A nanobody against a PilZ domain-containing protein

The nanobody covered a patch of strands and an adjoining loop on a PilZ domain-containing protein from Planctomycetota. The strands offered aromatic and aliphatic side chains alongside small residues, while the loop placed acidic groups beside a leucine and a phenylalanine.

Target sequence: MTTHDETVHGTGFISSTLSISGGSPLDGSATLFQLDGERFGEMHSLVELAISDQALEGRTAAPLSAGAAVSLGFEAPGTPARHGEVVKCDPCGEGWRIGIRLADAA

Starting nanobody sequence: DVQLVESGGGVVQPGGSLRLSCVASGYTSGIYAMGWYRQAPGKEREKVAHIRRLGRISYADSAKGRFTISRDESKNTVYLQMNSLRPEDTAAYYCRAFDIVLFAQYWGQGTLVTVSS

Folding the sequences together gives this model.
């Protein structure tokens, strides 16, 4: 395991600004699928993850629409897929900071 | 796992019609959506149409008004009715399914559609 001062890859500034209340850093990336609309089936990588029972934050290269229904798969072992809704998409450097409200785990 | 098998492709003249079928088998209970993609020679694969749980449908602009996607849930089958076919519709057509429980996607092997006079 690397011993970076941050728990995610990338710049320390981005890691320190992507925390969610009550959330914890999650190692590895996530893959996001768009579940509806004209962008159905698009896949996006999310990095610099922070997760709680109710929310996920991460960074992606392309913008996502607020309100988009999404599914998420995680690189981290033992982390089951989740689904939810995009609630935040803010510019962050050359990419976007994404906030996702998670549906209850099944 | 899920297996997808397409059928219904062929050679038709411009203005003609074809109906593609995609049969899903295996553990289908987690499938959230099924749809059709196509890839012409030298081009990227593109979405054509999809249908998700509760019957919500979406079409690419190139398909609107000419193609109709539908599903027979009793047979785990999704159809693409293609009308008013044009030479630019010539492509391999692939069925795709998403399993929301396993976070998995599945592709069929494809069926060829050739529109030529």
């Amino acid at each position: 395991m690397t011993t970076h001062d941050e728990t995610v890859h990338g710049t320390g500034f981005i890691s320190s600004t992507l925390s969610i209340s009550g959330g914890s850093p999650l190692d590895g990336s996530a893959t996001l699928f768009q579940l509806d609309g004209e962008r159905f089936g698009e896949m996006h990588s999310l990095v610099e993850l922070a997760i709680s029972d109710q929310a996920l934050e991460g960074r992606t290269a392309a913008p996502l629409s607020a309100g988009a229904a999404v599914s998420l798969g995680f690189e981290a072992p033992g982390t089951p897929a989740r689904h939810g809704e995009v609630v935040k998409c803010d510019p962050c450097g050359e990419g976007w900071r994404i906030g996702i409200r998670l549906a209850d785990a099944a | 796992d899920v297996q997808l098998v397409e059928s219904g492709g062929g050679v038709v003249q411009p203005g003609g019609s074809l109906r593609l079928s995609c049969v899903a088998s295996g553990y289908t209970s987690g499938i959230y959506a099924m749809g059709w993609y196509r890839q012409a020679p030298g081009k990227e694969r593109e979405k054509v149409a999809h249908i998700r749980r509760l019957g919500r449908i979406s079409y690419a602009d190139s398909a609107k008004g000419r193609f109709t996607i539908s599903r027979d849930e009793s047979k785990n089958t999704v159809y693409l009715q293609m009308n008013s076919l044009r030479p630019e519709d010539t492509a391999a057509y692939y069925c795709r399914a998403f399993d929301i429980v396993l976070f998995a996607q599945y592709w069929g092997q494809g069926t060829l559609v050739t529109v030529s006079s």

All structures and binding outcomes here were computed, with no affinity measurement behind them. Residues were numbered sequentially, not by an antibody scheme. Each variant was built on the baseline, the best design up to that point, and compared with it.

The first variant, F98H in CDR3, was predicted to impair binding. Binder Phe98 had packed against the target's strand residue Phe33, and with histidine there the complex could not be placed reliably. The smaller, more polar ring may have been a poorer partner in this setting.

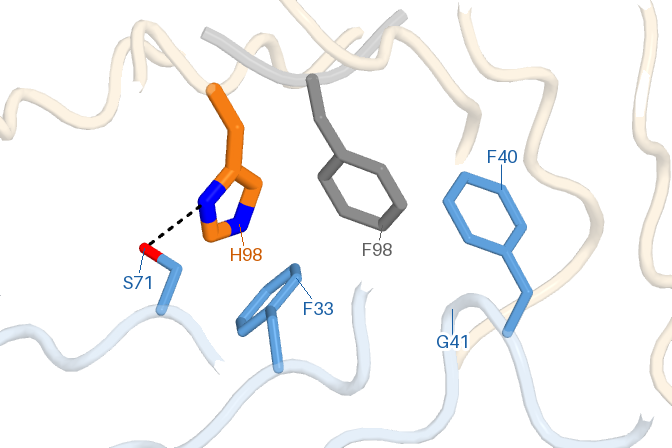
F98H near target Phe33, Phe40 and Ser71, with the old side chain gray, the new one orange and target residues blue. Each close-up shows one of several predicted models, with close polar atoms joined by dashes; a bond that most other predictions lack is treated as absent in the text.

With Y32R+R96F, predicted affinity fell. In CDR1, Tyr32 had rested on target Leu35, and in CDR3, Arg96 had hydrogen-bonded to the backbone of target Gly41. The pair put a charge beside a hydrophobic residue and removed a hydrogen-bond donor, but no dependable pose emerged, and either change could have been responsible.

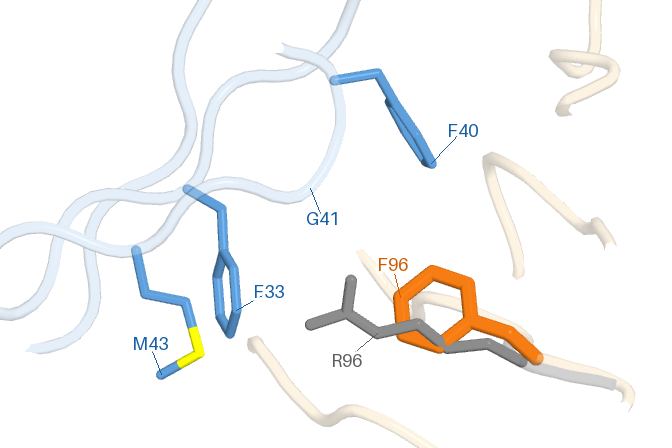
R96F superposed on the baseline pose, near target Phe33, Phe40 and Gly41.

F103W made the nanobody less likely to bind, by the model. Phe103 in CDR3 had lain across the target strands, touching Thr31, Phe33, Ser71, Leu72 and Gly73. The variant's placement was uncertain, perhaps because the larger indole did not fit that surface.

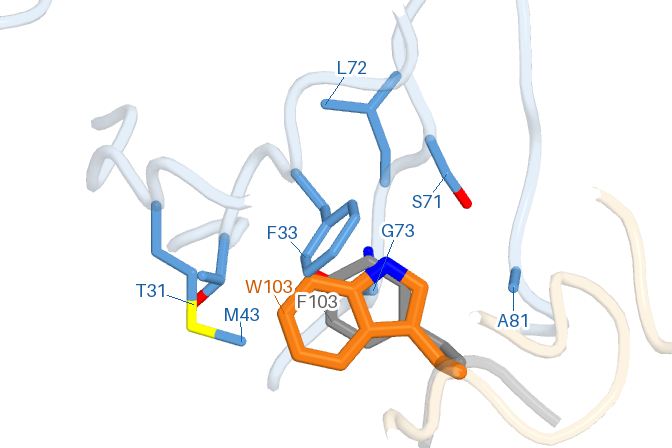
F103W with target Thr31, Phe33, Ser71, Leu72 and Gly73.

Predicted affinity fell steeply with S58T+F98N, which gave no reliable complex. Ser58 in CDR2 had only grazed target Gly37 and Glu38, whereas Phe98 had packed on target Phe33. Exchanging that ring for a small amide seemed the likelier cause, though the mutations were not separated.

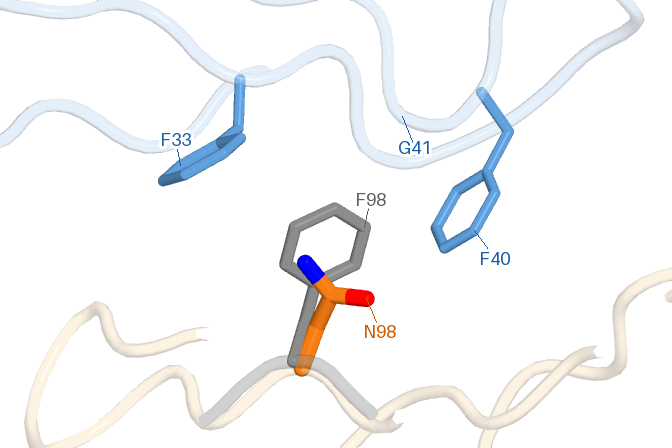
F98N superposed on the baseline pose, near target Phe33, Phe40 and Gly41.

R52E+R96G was predicted to weaken binding. Arg52 in CDR2 had packed against target Asp36 and formed a salt bridge with it, so glutamate would have set like charges together. Glycine also removed the side chain that had reached target Gly41. Without a trustworthy pose, neither explanation could be singled out.

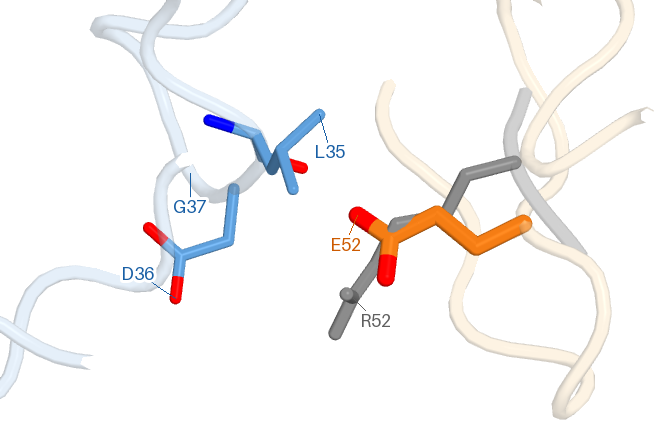
R52E beside target Leu35, Asp36 and Gly37.

Y32L+F98R left the nanobody far less likely to bind in the model. It replaced the rings that had packed on target Leu35 and Phe33, and the binding geometry became unclear. A charge in that nonpolar region may have been costly, as may the loss of aromatic surface.

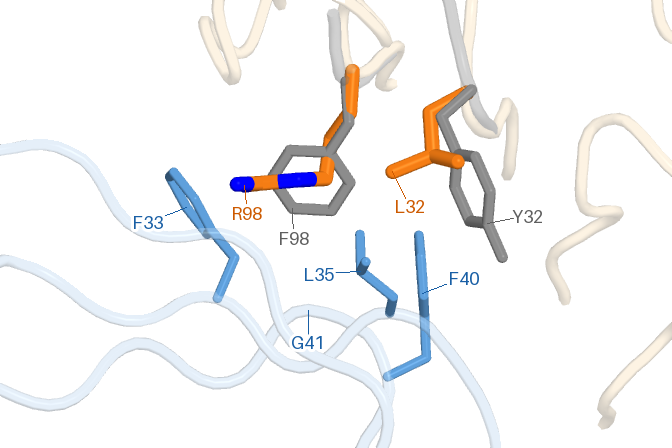
Y32L+F98R superposed on the baseline pose, near target Phe33, Leu35 and Phe40.

With S58N, predicted affinity rose sharply. Where serine had merely brushed the target loop, the longer asparagine packed against its Gly37. Glycine leaves the backbone exposed, which may have suited a compact polar neighbor. Binder Arg96 lost its hydrogen bond to target Gly41, so that bond appeared dispensable. This variant became the baseline, and in it Phe98 touched target Leu35 and Ser71 as well as Phe33.

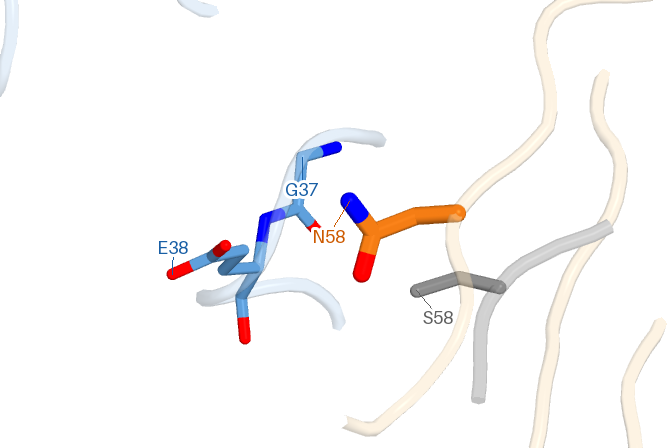
S58N beside target Gly37 and Glu38.

F98H, made on this new baseline, was predicted to impair binding severely. It removed the phenyl ring from target Phe33, Leu35 and Ser71, and the resulting pose was too uncertain to show what histidine did instead.

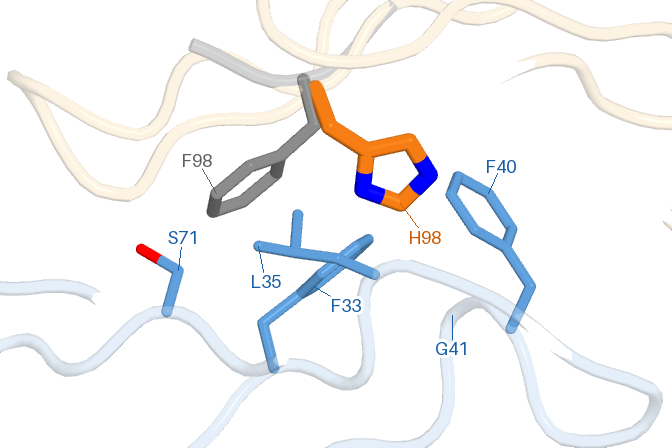
F98H superposed on the baseline pose, near target Phe33, Leu35 and Ser71.

F98Y lowered predicted affinity greatly. Tyrosine kept the packing on target Phe33, Leu35 and Ser71 and added a hydrogen bond to Ser71, so the contacts did not explain the decline. An extra hydrogen bond was evidently no guarantee of a better design.

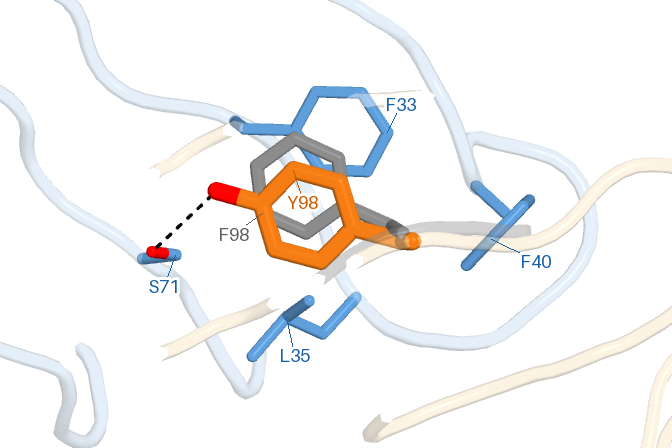
F98Y with target Phe33, Leu35, Phe40 and Ser71.

For F98L+Q105D, the model found binding much less likely and settled on no clear pose. Leucine retained hydrophobic character but lacked the flat ring that had met target Phe33, Leu35 and Ser71. Aspartate added a charge where CDR3 Gln105 had skimmed target Met43. Their separate effects remained unknown.

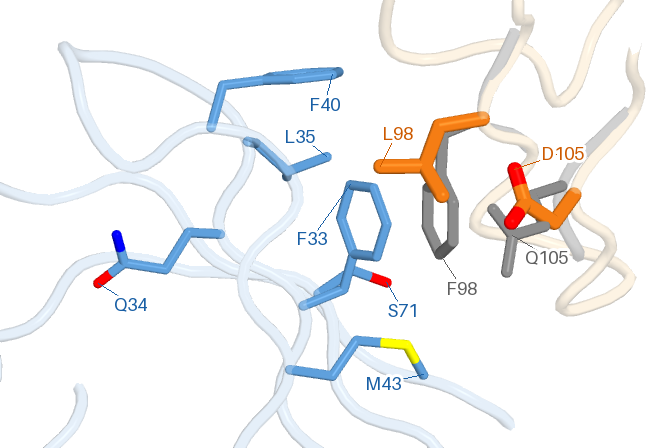
F98L+Q105D superposed on the baseline pose, near target Phe33, Leu35, Met43 and Ser71.

F103Y caused a large drop in predicted affinity. Its only addition was a hydroxyl on the ring covering target Thr31, Phe33 and Ser71 through Gly73, yet the complex could no longer be modelled with confidence. The site may have lacked room or a partner for that group.

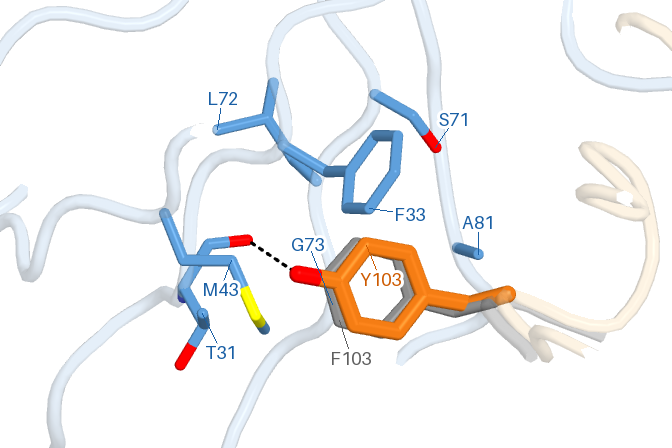
F103Y with target Thr31, Phe33, Ser71, Leu72 and Gly73.

F103L was also predicted to impair binding greatly, with no reliable pose. Leucine probably could not cover the same strand surface as a flat ring. Together with the tryptophan and tyrosine variants, this suggested that the site required phenylalanine's particular size and shape, beyond hydrophobicity alone.

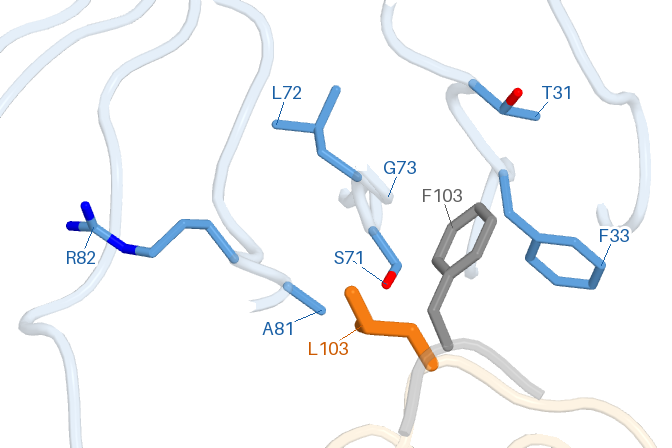
F103L superposed on the baseline pose, near target Thr31, Phe33, Ser71 and Gly73.

A33V+R56K was predicted to improve binding. In CDR1, valine kept alanine's contact with target Phe40 while offering more nonpolar surface, and in CDR2, lysine preserved arginine's salt bridge to target Asp36. The binder's framework residues Tyr37 and Lys47 now packed on Phe40 too. Better enclosure of that ring was a plausible explanation, although neither mutation was tested alone. Both were carried into the baseline.

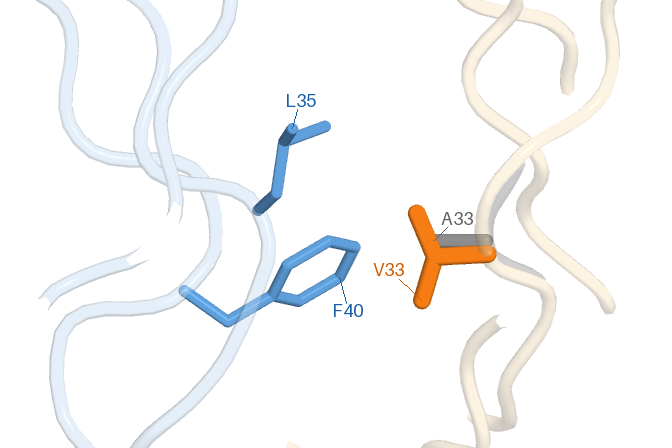
A33V beside target Leu35 and Phe40.

Predicted affinity fell a long way with I100S. Ile100 in CDR3 had packed on target Leu35 and His83. Serine still touched His83 and hydrogen-bonded to it, but lost Leu35. Elsewhere, binder Tyr32 gained contact with His83, and binder Arg96 lost its packing on target Phe40. The new interactions apparently could not replace the hydrophobic ones.

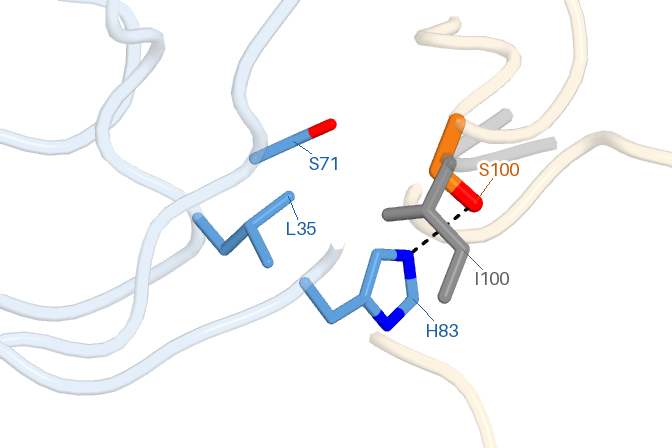
I100S with target Leu35, Ser71 and His83.

R96M+V101I made binding far less likely, by the model. In this baseline Arg96 had packed on target Phe33 and Phe40, while Val101 in CDR3 had scarcely reached target Ala81. Methionine removed a positive charge that may have suited those aromatic rings, and isoleucine added bulk. No credible pose was available to distinguish the two effects.

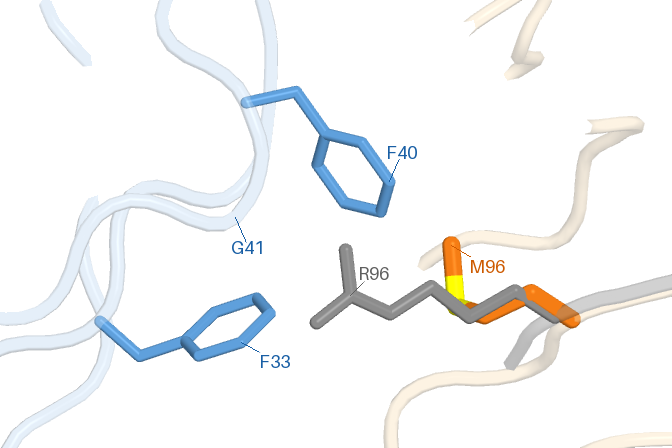
R96M superposed on the baseline pose, near target Phe33, Phe40 and Gly41.

F98H, now alongside Val33, Lys56 and Asn58 in the binder, raised predicted affinity. Histidine kept the packing on target Phe33, Leu35 and Ser71 and hydrogen-bonded to Ser71. Binder Gln105 gained contact with target Phe33, while Arg96 lost its packing on target Phe40. The hydrogen bond alone was an insufficient explanation, since tyrosine had made one too. Because histidine had fared poorly on both earlier baselines, its benefit appeared to depend on A33V+R56K, though the contacts did not show how. The mutation was kept.

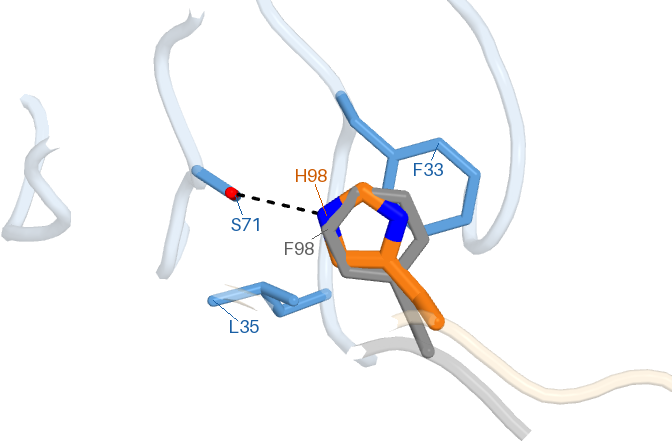
F98H with target Phe33, Leu35 and Ser71.

This variant was the best overall. It carried A33V+R56K+S58N+F98H, had a confidently modelled interface, and was predicted to bind far better than the starting nanobody.

Final nanobody sequence: DVQLVESGGGVVQPGGSLRLSCVASGYTSGIYVMGWYRQAPGKEREKVAHIRRLGKINYADSAKGRFTISRDESKNTVYLQMNSLRPEDTAAYYCRAHDIVLFAQYWGQGTLVTVSS

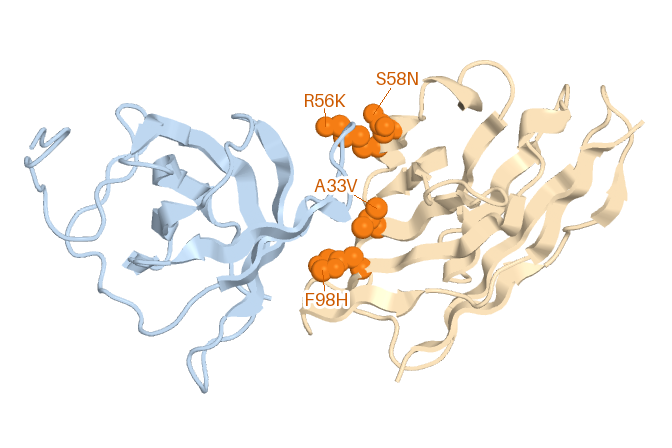
The final complex, with the target pale blue, the binder pale orange and side chains that differ from the start as orange spheres.

On the target strands, the predictions favored phenylalanine at binder position 103, lying over Thr31, Phe33 and Ser71 through Gly73, and hydrophobic isoleucine at 100, between target Leu35 and His83. Position 98 favored a ring against target Phe33, Leu35 and Ser71: phenylalanine in the earlier designs, and histidine only once Val33 and Lys56 were present in the binder.

Along the target loop, they favored a compact amide at binder position 58 against Gly37, positive side chains at 52 and 56 beside Asp36, and packing around Phe40 from binder Val33, Tyr37, Lys47 and His50. Binder Tyr32 and Arg96 also seemed worth keeping, although they, like Arg52, were changed only in paired mutations. The predictions argued against resizing Phe103, placing tyrosine or a nonaromatic residue at 98, reversing the charge facing target Asp36, and giving up hydrophobic packing to gain a hydrogen bond.